Interviewer: The target is a DUF433 domain-containing protein from Thermoleophilia.

Target sequence: MGRASRTFSARFAGDVVERLEARTDNKSALAERYVDEGMRMDDHPGITFRDGPAGRRAALAVGPDVWEVVSVLKSGEDSGAAAITGTAEYLQLDASQVRAAVGYYAVFQDEIDNWISRNRQEAEAAEAAWRREQALLS

Starting nanobody, numbered sequentially along the chain: QVQLQESGGGLVQPGGSLRLSCAASGTSLIMSYLGWYRQAPGKERELVASIYGPFEKKYAESVEGRFTISRDNVKNTLYLQMNSLKPEDTAMYYCRDFTSGSWGQGTQVTVSS

Structure prediction before any mutation:
Amino acid sequence: MGRASRTFSARFAGDVVERLEARTDNKSALAERYVDEGMRMDDHPGITFRDGPAGRRAALAVGPDVWEVVSVLKSGEDSGAAAITGTAEYLQLDASQVRAAVGYYAVFQDEIDNWISRNRQEAEAAEAAWRREQALLS
Amino acid sequence: QVQLQESGGGLVQPGGSLRLSCAASGTSLIMSYLGWYRQAPGKERELVASIYGPFEKKYAESVEGRFTISRDNVKNTLYLQMNSLKPEDTAMYYCRDFTSGSWGQGTQVTVSS
């Protein structure tokens, strides 16, 4: 965490405040999320944010999560433009959508790498559990 | 809630081929850890093939070189291409999502002359 929080004050229309209050007991946290995500979406056209069982994450507006696109790209043998094209073909996406995910990754690398690492750790844990079951039953 | 449905089983002669499908709902398959198991009558289920992400594949020694696991991300479907089938491949075949622990209902493969 490179920086401490700082106070920001704003005045909203009453109905906006009411809708915000209806959504959360922590207005500051939710307002910060909305502002941050709004700015990221402006900076990265084609990227949005979605909730899910494993948490909220960046995703293509139409398509998979950013971490999934980056995972597929990293899994391939190609580099450069061929990596973009191969990933797009595999995921049935336009090359521009893959570039949007890569552009987001270039700015928010730690966020996306943490998602990839978490998924890998879960897969390895599931494989290890299965192997222990097989060893017990053999 | 993850749901899995297998299809594509049937009766085939030794040396023949079949392609099994597992349609998934309630999960994305793109970076899932998935597998095909089989169970012959009176035996425990055994892992036949598994896949993590698009390219990390593992096979039981008894099927390596003959079976290929793959996925179609658009159809959200897992496949098992089974070639050079032998009578000992006769079993009920199941797909599994390892993360959720979910199983499909199975599809029967019978290899006999």

Designer: Every structure here, and every gain, loss or lack of change, is a computed estimate rather than a measurement.

Interviewer: What does Tyr33→Lys do in the binder's CDR1?

Designer: By the model, it leaves the design about as likely to bind. Tyr33 rests against the target's Ala123 and Glu127, a helical turn apart. Lysine keeps those contacts and adds a salt bridge to Glu127, while binder Phe98 comes up against target Ala126. The charge pair may only repay the cost of losing the ring and shedding water. The starting design remains the template, the best so far and the basis for new mutations.

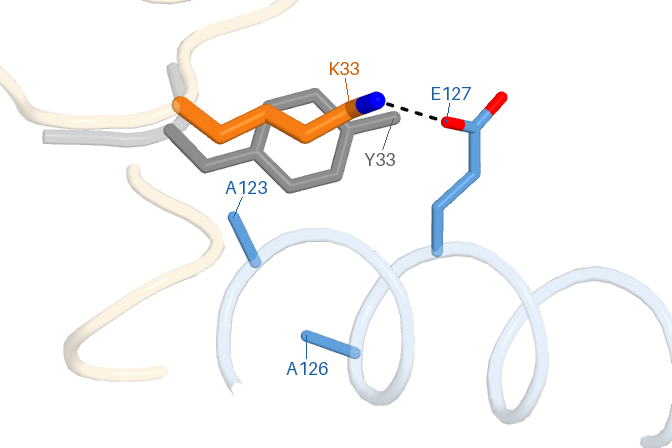
Tyr33→Lys, with the old side chain in gray, the new one in orange, and target Ala123, Ala126 and Glu127 in blue. In every panel, a dashed line is a polar contact in that particular model; a bond that most other predictions lack is treated as absent in the text.

Interviewer: How about Tyr52→Glu, in CDR2?

Designer: That variant is predicted to be far less likely to bind. Tyr52 hydrogen-bonds to target Asn119 and the backbone of Arg120, and lies against Arg120 and Ala123. With glutamate, the model cannot place the binder reliably. An acid might look suited to a nearby arginine, but it probably cannot replace the tyrosine's broad ring and far-reaching hydroxyl.

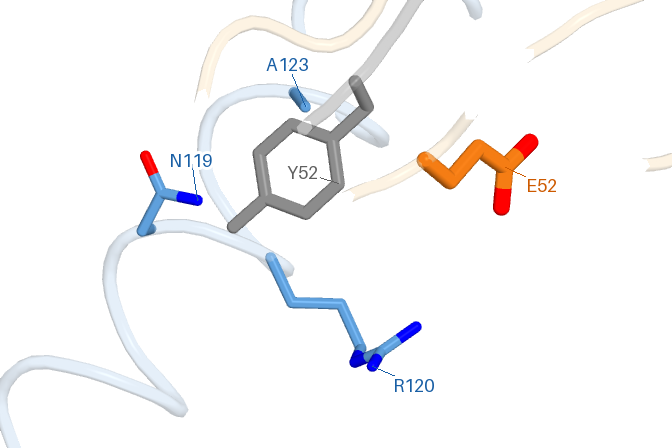
Tyr52→Glu beside target Asn119, Arg120 and Ala123.

Interviewer: What happens with Ser28→Tyr, in CDR1?

Designer: Binding becomes less likely, according to the model. Ser28 hydrogen-bonds to the target's Glu68, whereas tyrosine finds no lasting contact with the target. Both carry a hydroxyl, but tyrosine holds it much farther from the backbone, presumably out of position for that glutamate.

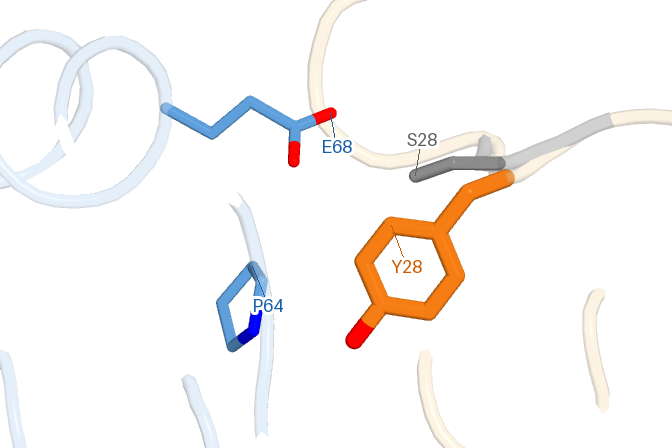
Ser28→Tyr with target Pro64 and Glu68.

Interviewer: And Ile30→Arg, in the same loop?

Designer: The model makes it much less likely to bind. Ile30 nestles against target Pro64, Glu68 and Leu91, a patch that is largely nonpolar despite the acid. The arginine variant has no dependable bound arrangement, so I can only infer that a long, charged side chain suits the patch poorly, even with Glu68 available as a partner.

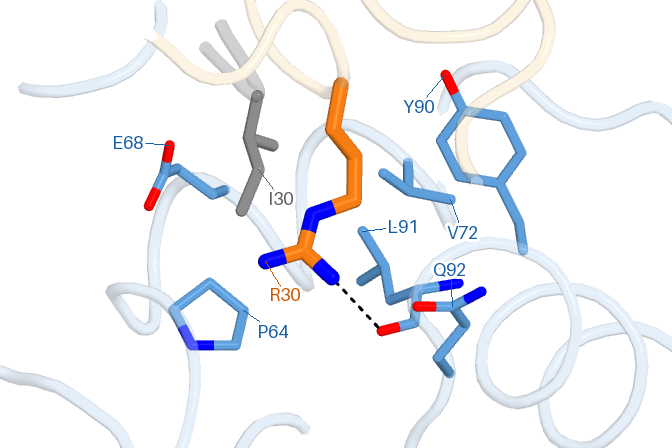
Ile30→Arg among target residues including Pro64, Glu68 and Leu91.

Interviewer: What comes of Pro54→Trp, in CDR2?

Designer: A design far less likely to bind, by the model. Pro54 sits against the target's Tyr90, and proline rings often pair well with aromatic faces. Tryptophan adds bulk and removes proline's restraint on the loop. Either could matter, but the predicted complex is too uncertain to tell.

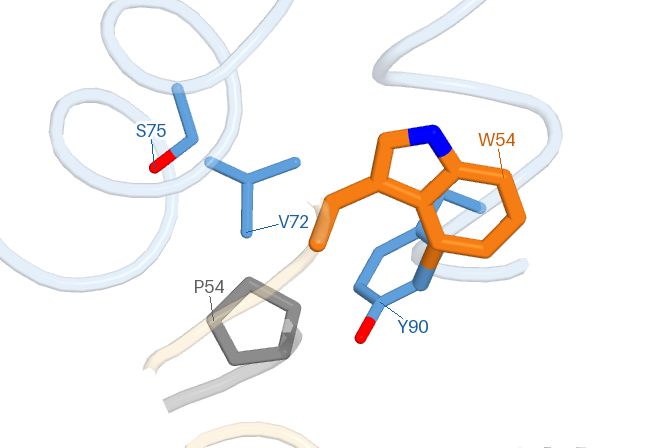
Pro54→Trp near target Val72, Ser75 and Tyr90.

Interviewer: How does Ile30→His compare with the template?

Designer: It too is predicted to be much less likely to bind. Isoleucine's fit against target Pro64, Glu68 and Leu91 gives way to a complex the model cannot settle. Histidine is shorter than arginine, but flat and polar, which again suggests a preference for an aliphatic side chain here.

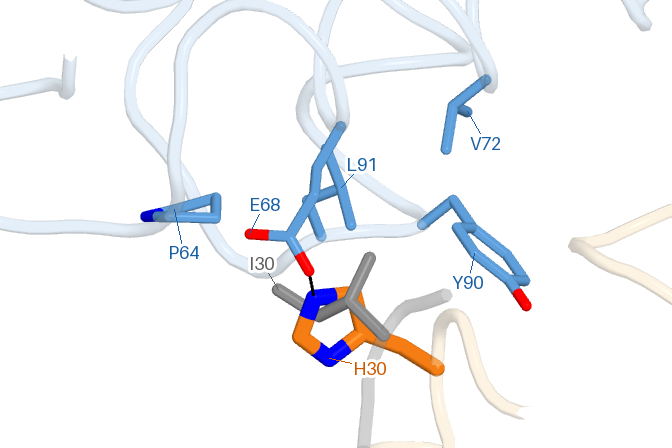
Ile30→His with target Pro64, Glu68, Val72, Tyr90 and Leu91.

Interviewer: What about reversing a charge in CDR3, with Arg96→Glu?

Designer: The modelled likelihood of binding is essentially unchanged. Arginine only grazes the target's Trp130, and so does glutamate. With so little contact, the sign of the charge seems to matter little. The template keeps Arg96.

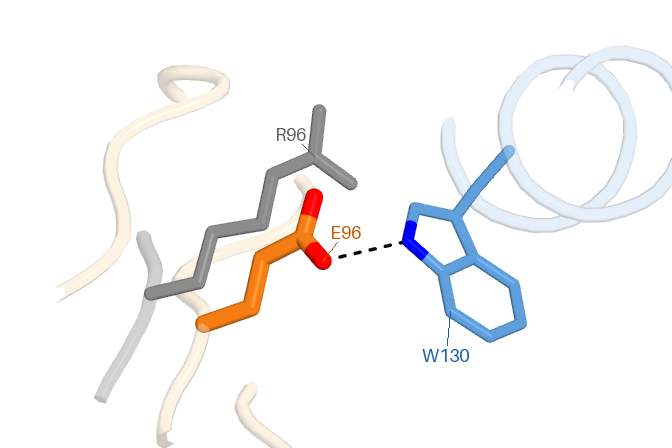
Arg96→Glu and target Trp130.

Interviewer: What do Tyr33→Arg in CDR1 and Phe55→Tyr in CDR2 do together?

Designer: They make the design less likely to bind, by the model. Arg33 keeps tyrosine's contacts with target Ala123 and Glu127 and forms a salt bridge to the latter, but it also brings its positive charge near target Arg120. Tyr55 touches target Ser75, as phenylalanine does, and reaches Gly76. Elsewhere, binder Ser28 loses its hydrogen bond to target Glu68. Repulsion may contribute, though neither mutation can be blamed alone.

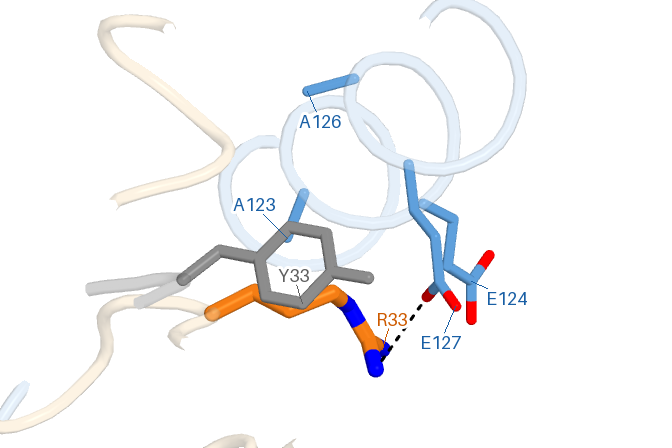
Tyr33→Arg with target Ala123, Glu124, Ala126 and Glu127.

Interviewer: And the binder's Ile30→Leu?

Designer: Less likely to bind, the model says, though the drop is smaller than with arginine or histidine. Leucine meets the same target residues, Pro64, Glu68 and Leu91, but the hydrogen bond from binder Ser28 to Glu68 disappears. Moving the side chain's branch point may shift the loop, so shape seems to count along with hydrophobicity.

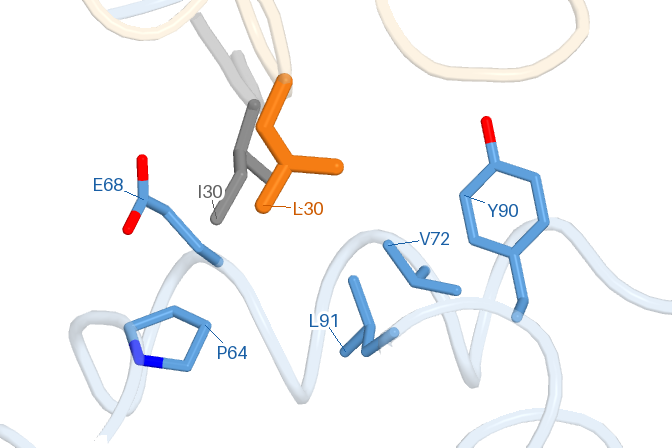
Ile30→Leu among target residues including Pro64, Glu68 and Leu91.

Interviewer: How does Met31→Ser in CDR1 fare alongside Pro54→Ile in CDR2?

Designer: Predicted binding is far less likely. Met31 lies against target Trp67, Glu68 and Ser71 while its backbone hydrogen-bonds to Asn119, linking separate helical stretches. Pro54 meets target Tyr90. The variant yields no trustworthy placement. Serine may leave a gap and isoleucine may reshape CDR2, but their effects cannot be separated.

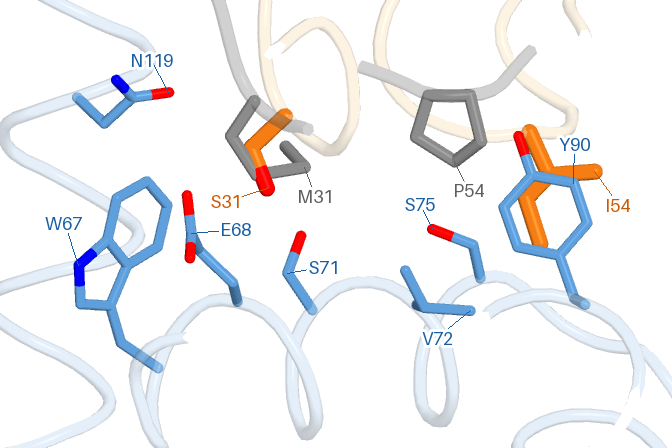
Met31→Ser and Pro54→Ile with target residues including Trp67, Glu68, Ser71, Tyr90 and Asn119.

Interviewer: What about the binder pair Tyr33→Pro and Phe55→Gly?

Designer: By the model, this variant is much less likely to bind. It removes the rings that meet target Ala123 and Glu127 at one site and Ser75 at the other, and no convincing complex emerges. Proline constrains the backbone and glycine loosens it, so altered loop shape could add to the lost surface at either position.

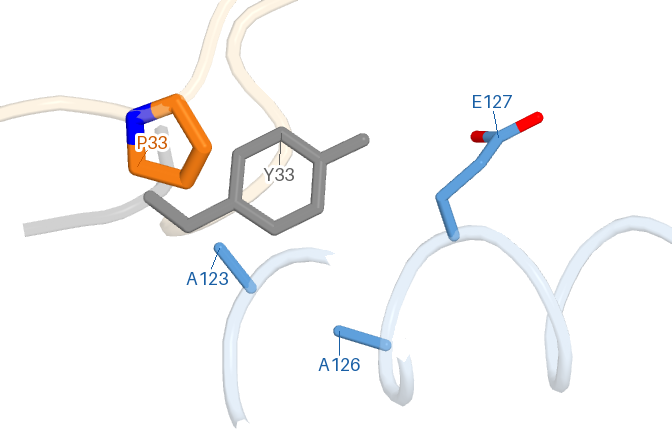
Tyr33→Pro beside target Ala123, Ala126 and Glu127.

Interviewer: What does Thr99→Leu do in CDR3?

Designer: It makes the design more likely to bind, by the model. Threonine only brushes target Glu122, while leucine settles against both Glu122 and Ala123. The longer, nonpolar side chain probably covers the alanine's methyl group and the glutamate's carbon stem, since even a charged residue offers some greasy surface. This variant becomes the template.

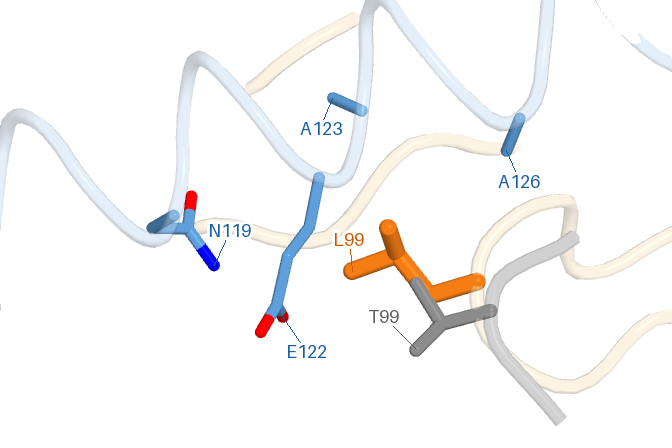
Thr99→Leu with target Asn119, Glu122, Ala123 and Ala126.

Interviewer: On that template, what is the effect of Tyr33→Thr?

Designer: The model finds it far less likely to bind. Here Tyr33 lies against target Ala123 and Glu127 and also hydrogen-bonds to Glu127. Threonine scarcely reaches Ala123, and binder Tyr52 loses its hydrogen bond to the backbone of target Arg120. Threonine appears too short to span the distance to the helix.

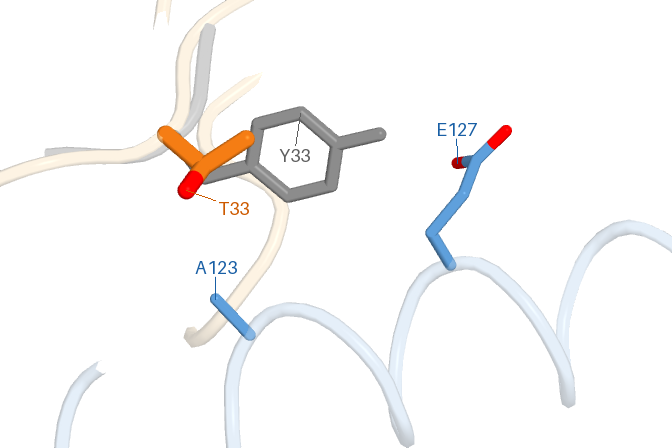
Tyr33→Thr facing target Ala123 and Glu127.

Interviewer: And Tyr33→Arg combined with Phe55→Trp?

Designer: Binding is much less likely in the prediction. Arg33 exchanges tyrosine's hydrogen bond to target Glu127 for a salt bridge, loses contact with Ala123 and approaches the like-charged Arg120. Trp55 stays against target Ser75 and adds a hydrogen bond to it. Meanwhile, target Trp130 loses its hydrogen bond with binder Tyr37 and its contact with binder Phe98. The new polar interactions apparently fail to offset the rest, though each mutation's share is unknown.

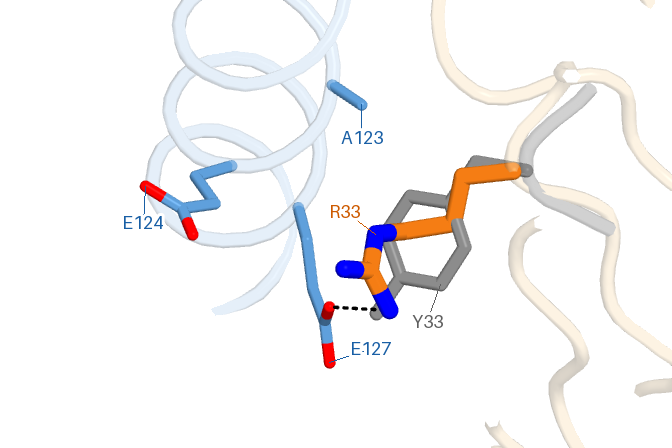
Tyr33→Arg beside target Ala123, Glu124 and Glu127.

Interviewer: How about Tyr33→Trp by itself?

Designer: That one is less likely to bind, by the model. Tryptophan covers target Ala123 and Glu127 and extends to Glu124, but lacks tyrosine's hydrogen bond to Glu127. Binder Tyr37 and Tyr52 lose their hydrogen bonds to target Trp130 and the Arg120 backbone, respectively, and binder Phe98 leaves Trp130. The larger ring may be nudging neighbouring parts of the interface apart.

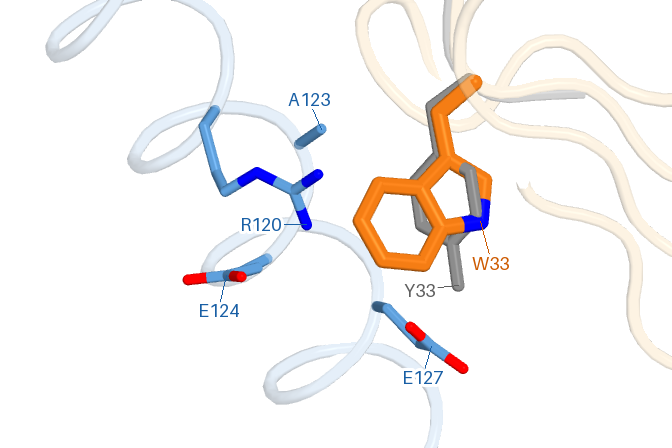
Tyr33→Trp with target Arg120, Ala123, Glu124 and Glu127.

Interviewer: What happens with Phe55→Asn in CDR2 and Phe98→Met in CDR3?

Designer: Together they give a design the model considers more likely to bind. Where Phe55 simply rests on target Ser75, asparagine hydrogen-bonds to its backbone. Met98 only skims target Ala126, giving up phenylalanine's packing against Ala126 and Trp130, and binder Tyr37 loses its hydrogen bond to Trp130. The new backbone bond may help, but the contacts do not fully explain the gain, and neither mutation is tested alone. Both join Leu99 in the template.

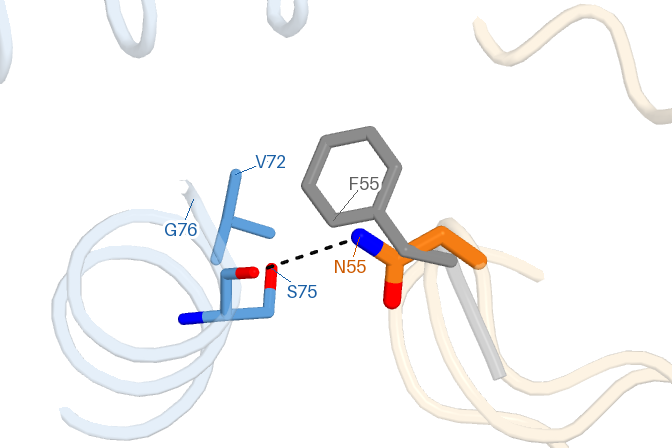
Phe55→Asn near target Val72, Ser75 and Gly76.

Interviewer: From there, what does Tyr33→Leu do?

Designer: The design becomes more likely to bind, according to the model. In this template Tyr33 touches target Ala123, Ala126 and Glu127 and hydrogen-bonds to Glu127. Leucine retains only the packing with Ala123 and Glu127. Binder Met98 now reaches Glu127 too, while binder Asn73 loses a hydrogen bond to target Tyr90. My inference is that leucine has the reach threonine lacks without tryptophan's bulk, and may leave room for Met98. Leu33 is carried into the template.

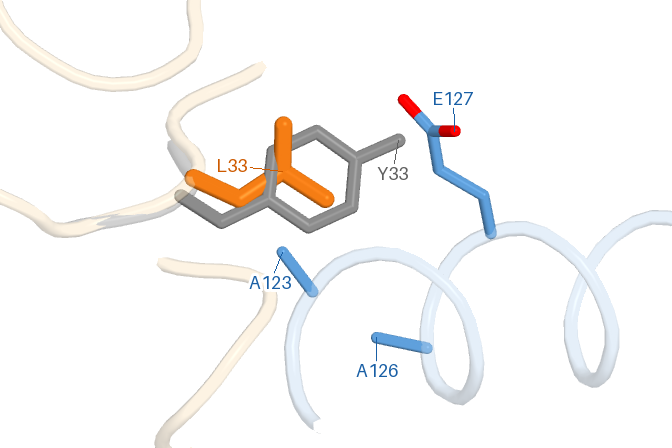
Tyr33→Leu with target Ala123, Ala126 and Glu127.

Interviewer: And Tyr52→Thr, in CDR2?

Designer: It is far less likely to bind, by the model. Tyr52 still hydrogen-bonds to target Asn119 and the Arg120 backbone and lies along Arg120 and Ala123. With threonine, the binder's position becomes uncertain. As with glutamate, the likely problem is the missing ring and reach, which a hydroxyl on a short side chain cannot supply. Tyr52 stays.

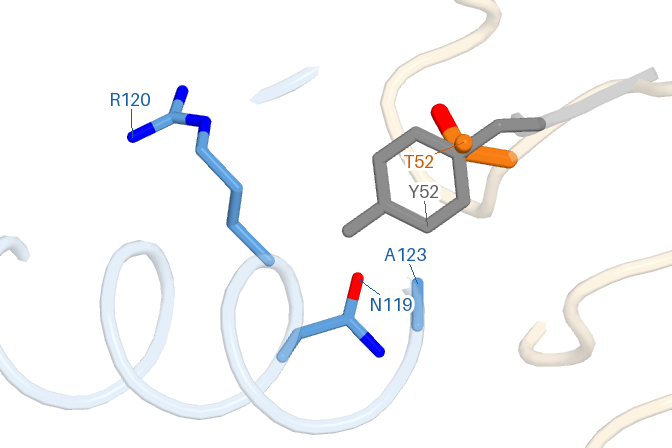
Tyr52→Thr beside target Asn119, Arg120 and Ala123.

Interviewer: Which design comes out best overall?

Designer: The one carrying Tyr33→Leu, Phe55→Asn, Phe98→Met and Thr99→Leu, which is predicted to be far more likely to bind than the starting nanobody.

Its sequence: QVQLQESGGGLVQPGGSLRLSCAASGTSLIMSLLGWYRQAPGKERELVASIYGPNEKKYAESVEGRFTISRDNVKNTLYLQMNSLKPEDTAMYYCRDMLSGSWGQGTQVTVSS

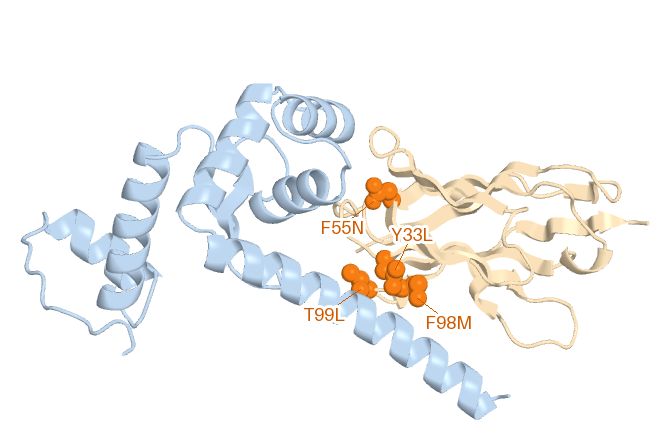
The whole final complex, with the target in pale blue, the binder in pale orange and the side chains that differ from the start as orange spheres.

Interviewer: So what does this target want from a binder?

Designer: The predictions favor well-fitted nonpolar side chains against its helices, supported by precisely placed hydrogen bonds. In CDR1, that means isoleucine at 30 for target Pro64, Glu68 and Leu91, with Met31 retained against Trp67, Glu68 and Ser71. Around target Ala123, they favor leucines at binder positions 33 and 99, and tyrosine at 52 for its combination of packing and hydrogen bonding. Binder Pro54 suits target Tyr90, while Asn55 and Met98 are supported only as a pair.

The best design also keeps salt bridges from binder Glu56 and Lys58 to target Arg120 and Glu127. Its framework contributes too, with Tyr37 and Leu47 against target Trp130, and Asn73 and Val74 against target Tyr90 and Gln92, though no variant mutates these positions.

The predictions argue against arginine, histidine or even leucine at binder position 30, shorter polar residues at 52, threonine or tryptophan at 33, and large rings at 28 or 54. They also give no reason to chase a salt bridge from position 33, since no variant that forms one improves on its template.